Student: The target is large ribosomal subunit protein eL30 from Methanococcus maripaludis: MRRRSSMDINRAIRVAVDTGNVVLGTKQAIKNIKHGEGQLVIIADNCAKDVREDIFYYTQLSETPVYTHQATSIELGAICGKPFPVSALLVLEPGNSAILNVNNEE

The starting design is an 81-residue minibinder: QANLSPEGLALLAENVERKPNPKRAKVDPDDLDYELMYKIYSGLSPEVLEQIIKIYKKVAKKLGDEKVIRMMLFLEKVKAQ

Predicted starting complex, target first:
């Protein structure tokens, strides 16, 4: 069975957006992380250095896992069904998606 | 600041053309970070930027989506720089 692929992850993200509870955008994600909310942060592969550093700082404090997706912020926004770029998103509830398994290692 | 590949452009066209349910995402960013977006889009080649603008124009005419229209107008400003 193939391990994690970009197509599988893209579908999982979209299902989480459609059926779960997902916070889109860096500022809103960090706000929720500071309050100890959220189960997974997904960041675009071209997420700006200063933004990435802020996310890692707060997620290390909250012990929230972070996954860097092989998609640009423009592509990640499109995956979420949005006409604007998404550099980061926070999964509060995965809904019917398997997105929380994206960091599983073997 | 990397350009969008042909695959990325196809992904954008396919997903933006789908009519979003307004409640599909539980929280949309109400404060779009225009400074960050300017950095992202100004790093694209003019050719790729124009292709994105064309996609958004088509979707705006077809669906009238307010956020798509706002993004189209923003991208026109980036192109003019």
């Amino acid at each position: 069975m193939r391990r994690r692929s970009s197509m599988d992850i893209n579908r999982a993200i979209r299902v989480a957006v459609d059926t779960g509870n997902v916070v889109l955008g860096t500022k809103q994600a960090i706000k929720n992380i500071k309050h100890g909310e959220g189960q997974l942060v997904i960041i675009a592969d071209n997420c700006a250095k200063d933004v990435r550093e802020d996310i890692f700082y707060y997620t290390q404090l909250s012990e929230t896992p972070v996954y860097t997706h092989q998609a640009t912020s423009i592509e990640l926004g499109a995956i979420c069904g949005k006409p604007f770029p998404v550099s980061a998103l926070l999964v509060l509830e995965p809904g019917n998606s398997a997105i929380l398994n994206v960091n599983n290692e073997e | 600041q990397a350009n969008l590949s042909p695959e990325g452009l196809a992904l954008l066209a396919e997903n933006v053309e789908r009519k979003p349910n307004p409640k599909r995402a539980k929280v949309d960013p109400d404060d779009l970070d225009y400074e960050l977006m300017y950095k992202i889009y100004s790093g694209l080649s003019p050719e790729v930027l124009e292709q994105i603008i064309k996609i958004y124009k088509k979707v705006a005419k077809k669906l009238g989506d307010e956020k798509v229209i706002r993004m189209m107008l923003f991208l026109e400003k980036v192109k003019a720089q």

Where do they meet?

Tutor: The site includes the target's helical residues Ile74, Glu75, Ala78 and Ile79, its loop from Gly81 to Pro85, and another helical stretch bearing Arg14, Val17 and Asp18. All structures and binding effects here are computed, not measured. Each variant is made from, and compared with, the best design so far, which we call the template.

Student: What does Met71Val do to the binder?

Tutor: Met71, in helix 4, rests against target Pro83 and Phe84. The replacement is predicted to be harmful. No reliable pose emerges, so it is only an inference that this template needs methionine's reach.

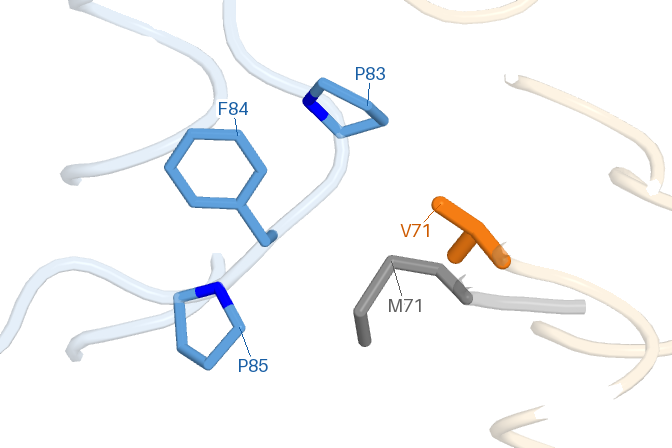
Met71Val, with the old side chain in gray, the new one in orange, and target Pro83, Phe84 and Pro85 in blue. Here and below, any dashes link polar atoms that lie close in one sampled model; the text counts only contacts that most of the models share.

Student: And Lys67Leu, in the same helix?

Tutor: Lys67 only grazes target Pro83. The calculation favors leucine, and this variant becomes the template. Leu67 lies against both Pro83 and Phe84, whose nonpolar rings probably suit it better than a charged side chain.

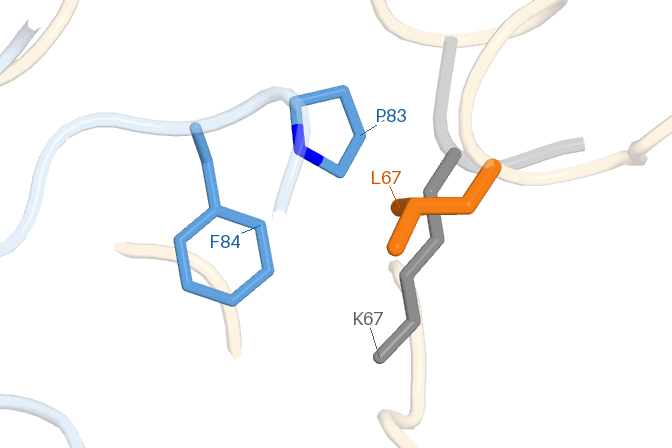
Lys67Leu beside target Pro83 and Phe84.

Student: What about Leu11Ser?

Tutor: Leu11, in helix 1, contacts target Glu75 and Ile79. Serine is predicted to destabilize the complex greatly, and the binder cannot be placed with confidence. A small polar group presumably leaves Ile79 poorly covered.

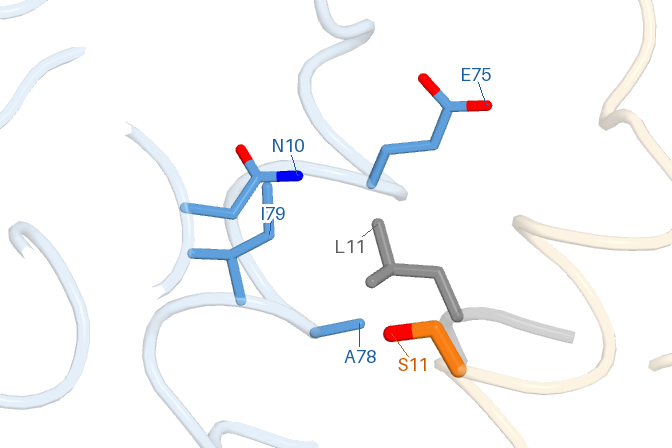
Leu11Ser with target Asn10, Glu75, Ala78 and Ile79.

Student: How does Tyr41Phe fare?

Tutor: Tyr41, in helix 2, sits against target Ile74 and Pro85. The calculation disfavors the replacement. Phenylalanine keeps both contacts, and binder Asp33 gains one with target Lys27. The missing hydroxyl may matter, but the contacts do not show why.

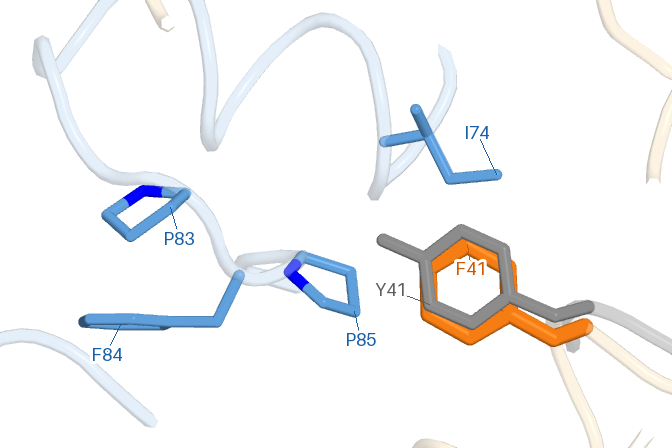
Tyr41Phe with target Ile74, Pro83, Phe84 and Pro85.

Student: What happens with Leu11Lys + Arg18Pro?

Tutor: Leu11 touches target Glu75 and Ile79, while Arg18, in a binder loop, lies against the similarly charged target Arg14. The pair is predicted to be very harmful and gives no dependable pose. Lysine may bury a charge, or proline may distort the loop; their effects cannot be separated.

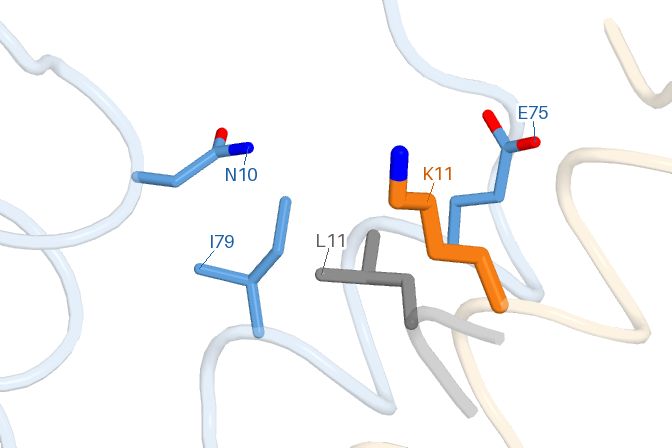
Leu11Lys, laid onto the template's pose, with target Asn10, Glu75 and Ile79.

Student: And Arg18His alone?

Tutor: This again removes the arginine next to target Arg14. It is predicted to be harmless but no help, so the template stays. His18 makes no lasting target contact; perhaps reduced repulsion offsets lost packing.

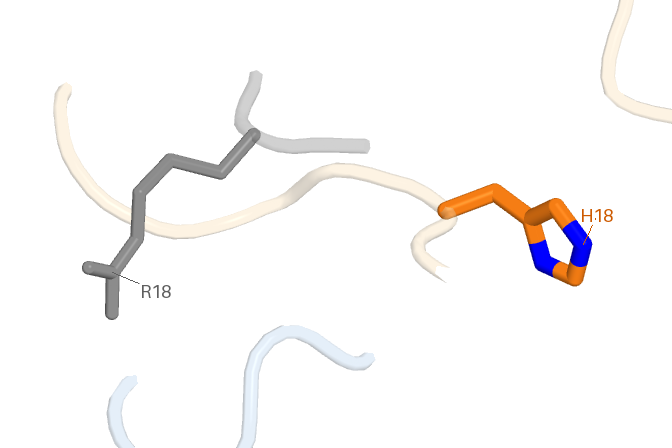
Arg18His, with the old binder laid onto the new pose and no target residue near enough to draw.

Student: What does Val16Leu do?

Tutor: Val16, in helix 1, scarcely reaches target Lys82 and Pro83. Leucine is predicted to stabilize the complex and joins the template. It settles against both residues, probably because its extra carbon spans the gap. The close approach of like charges between binder Arg18 and target Arg14 also disappears.

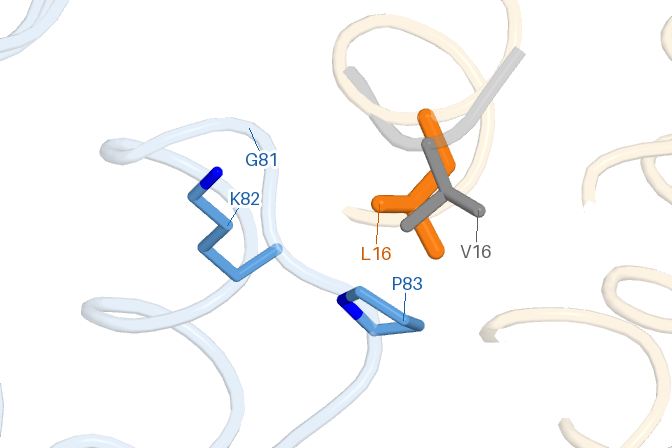
Val16Leu beside target Gly81, Lys82 and Pro83.

Student: How about Leu11Met + Met71Phe?

Tutor: Leu11 meets target Glu75 and Ile79, and Met71 meets target Pro83 and Phe84. The calculation strongly disfavors this pair, leaving the pose uncertain. Both new residues are hydrophobic, which suggests that shape matters at one or both positions.

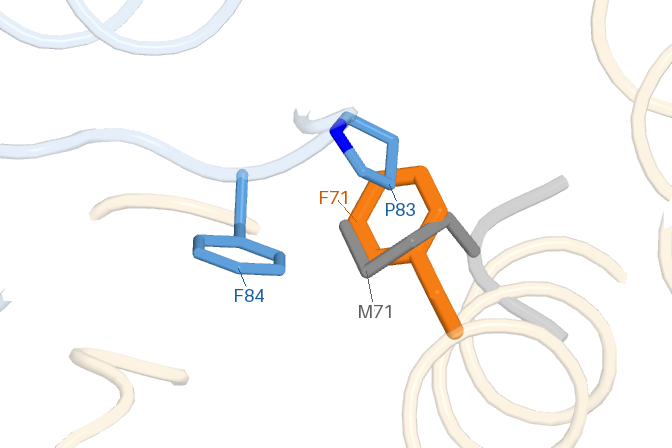
Met71Phe with target Pro83 and Phe84.

Student: And Leu12Tyr?

Tutor: Leu12, in helix 1, rests on target Ala78. The predicted effect is neutral, so leucine stays. Tyrosine reaches target Ile74 as well, but other contacts go: binder Leu4 with target Ile74, binder Leu11 with target Ile79, and binder Leu16 with target Pro83. The gain and losses may cancel.

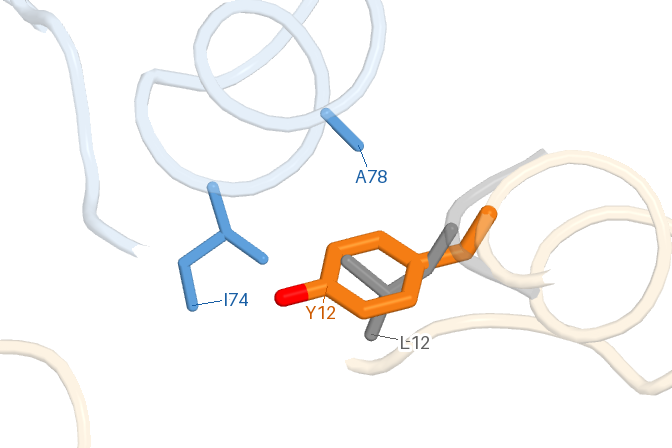
Leu12Tyr beside target Ile74 and Ala78.

Student: What comes of Leu44Met?

Tutor: Leu44, in a loop, leans on target Ile74. The calculation has no real preference, and the template is unchanged. Methionine only brushes Ile74, and binder Arg24 stops packing against target Val17 and Asp18, so these contacts seem to allow some slack.

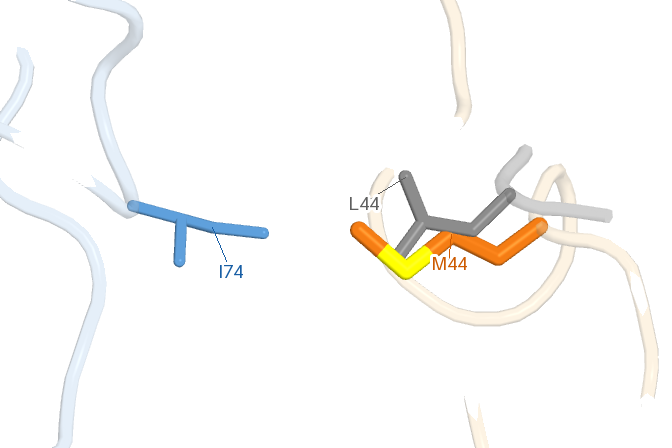
Leu44Met next to target Ile74.

Student: What about Leu11Lys + Leu32Gly?

Tutor: Leu11 covers target Glu75 and Ile79, and the loop residue Leu32 touches target Phe84. Together the replacements are predicted to be severely destabilizing, with no trustworthy pose. Each removes a leucine from the interface, and glycine may also loosen its loop, so either could be responsible.

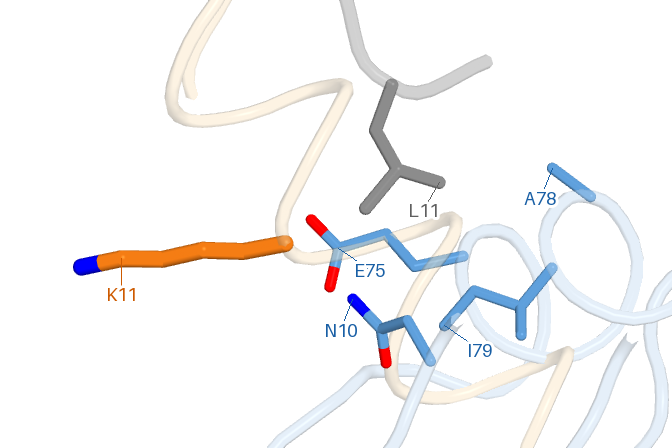
Leu11Lys, placed on the template's pose, with target Asn10, Glu75, Ala78 and Ile79.

Student: How does Tyr41Leu compare?

Tutor: Tyr41 contacts target Ile74 and Pro85. Leucine is predicted to be harmful. It retains both partners, although binder Arg24 no longer packs against target Val17. As with phenylalanine, simply touching the same residues appears insufficient to replace tyrosine.

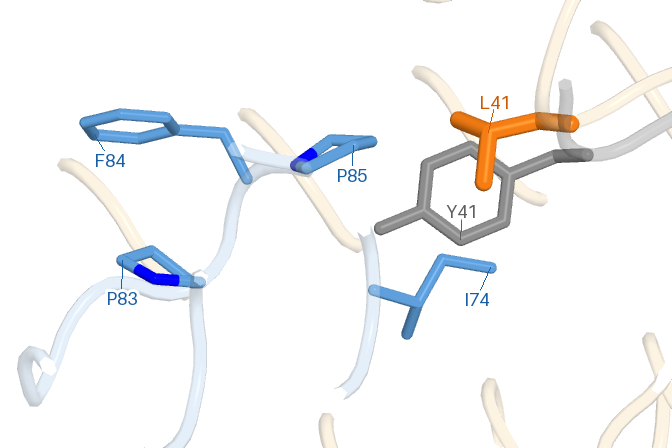
Tyr41Leu with target Ile74, Pro83, Phe84 and Pro85.

Student: And Arg24Val + Val68Gln?

Tutor: Arg24, in a loop, lies against target Val17 and Asp18 and hydrogen-bonds to the Val17 backbone. Val68, in helix 4, touches target Pro83. This variant is heavily disfavored by the calculation and has no reliable pose. A polar amide may suit Pro83 poorly, or valine may suit the binder loop poorly, but neither effect is isolated.

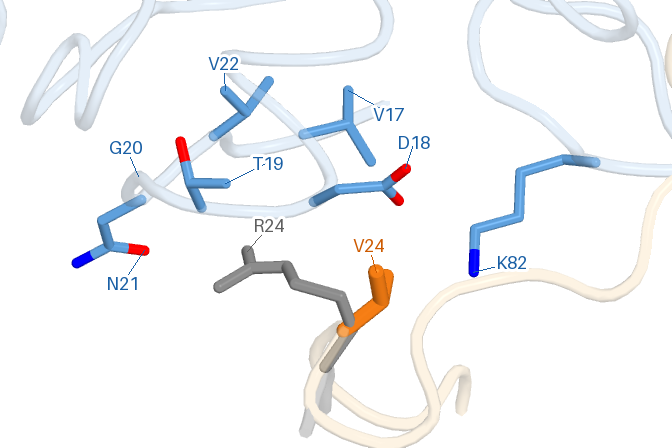
Arg24Val, laid onto the template's pose, with target Val17 through Val22 and Lys82.

Student: What does Arg18Met do?

Tutor: In this template, Arg18 hardly touches target Arg14. Methionine is predicted to be harmless, without benefit, and is not kept. It does pack against Arg14, but that contact apparently adds little.

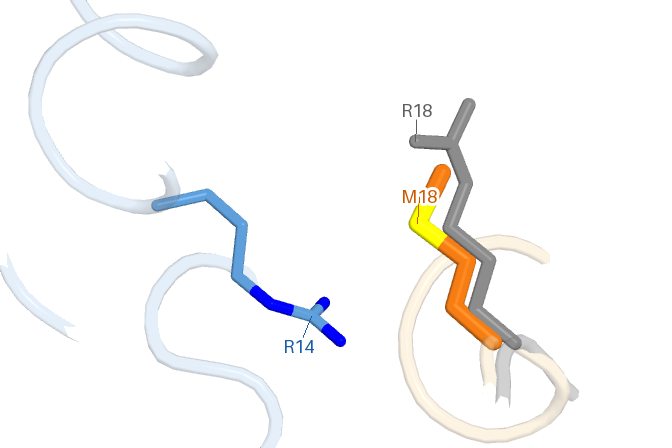
Arg18Met beside target Arg14.

Student: And Tyr56Met?

Tutor: Tyr56, in helix 3, rests on target Pro83 and hydrogen-bonds to its backbone. Predicted stability is about the same, so tyrosine remains. Methionine keeps the packing without the hydrogen bond, suggesting that the bond is dispensable. Elsewhere, binder Arg18 comes near the positive charge of target Arg14, and binder Arg24 loses its packing with target Val17 and Asp18.

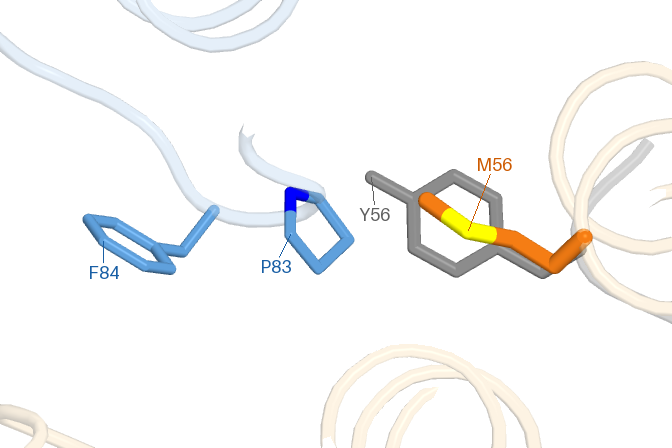
Tyr56Met with target Pro83 and Phe84.

Student: How does Arg18Leu + Tyr41Ser fare?

Tutor: Arg18 just skims target Arg14, while Tyr41 sits on target Ile74 and Pro85. The pair is predicted to destabilize the complex greatly, and its pose is unresolved. Serine is the likelier cause, since binder position 18 tolerates histidine and methionine whereas both single replacements of Tyr41 are disfavored, but that is an inference.

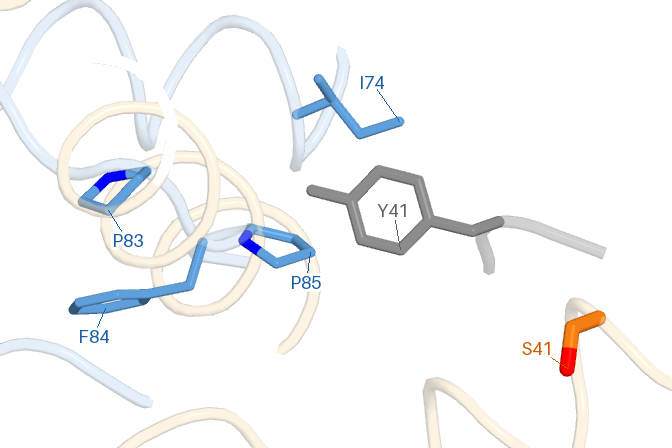
Tyr41Ser, placed on the template's pose, with target Ile74, Pro83, Phe84 and Pro85.

Student: What about Arg24Ser + Met71Val?

Tutor: Arg24 contacts target Val17 and Asp18, with a hydrogen bond to the Val17 backbone, and Met71 lies against target Pro83 and Phe84. The pair is predicted to be helpful, and this variant becomes the template. Ser24 only grazes Val17 and Asp18, Val71 keeps just Pro83, and binder Met37 shifts from target Pro85 to Phe84.

These contacts do not readily explain the gain. Met71Val alone is disfavored in the starting design; perhaps binder Leu67, now covering Phe84, makes methionine's reach unnecessary. Neither replacement can take the credit alone.

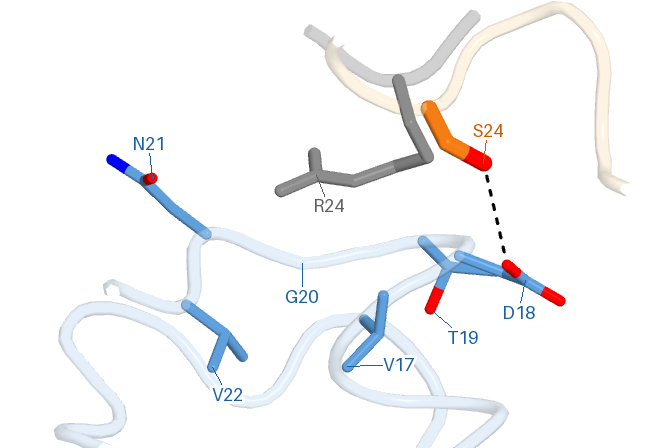
Arg24Ser with target Val17 through Val22.

Student: Which design is best overall?

Tutor: The calculation favors Val16Leu + Arg24Ser + Lys67Leu + Met71Val, placing it far above the start, with a confidently predicted interface. Its sequence is: QANLSPEGLALLAENLERKPNPKSAKVDPDDLDYELMYKIYSGLSPEVLEQIIKIYKKVAKKLGDELVIRVMLFLEKVKAQ

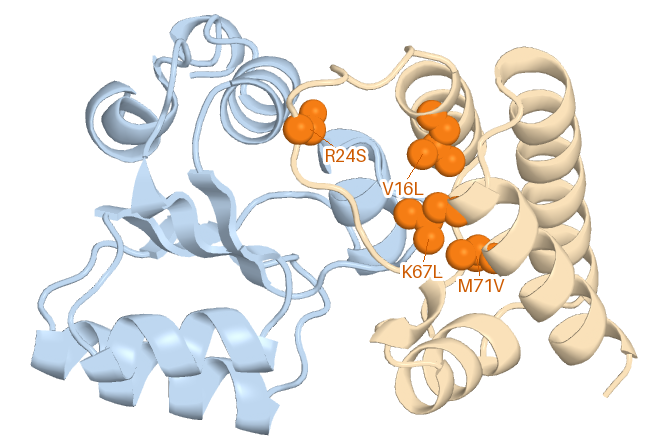
The whole final complex, with the target in pale blue, the binder in pale orange, and side chains that differ from the start as orange spheres.

Student: So what does this target want from a binder?

Tutor: The predictions favor well-fitted nonpolar side chains over two neighboring patches. On the target loop from Gly81 to Pro85, they favor leucine at binder positions 16 and 67, alongside contacts from Leu32, Met37, Val68 and Val71. Binder position 56 accepts tyrosine or methionine, and the choice at 71 seems to depend on the rest of the binder.

On the target helix from Ile74 to Ile79, they favor keeping binder Leu11, as well as Tyr41, which bridges to target Pro85. Binder positions 12, 18 and 44 allow some variety, and Arg24 is not essential.

They argue against serine at binder position 11 and phenylalanine or leucine at 41. Lysine or methionine at 11, glycine at 32, serine at 41 and glutamine at 68 also look risky, although each appears only in a disfavored pair.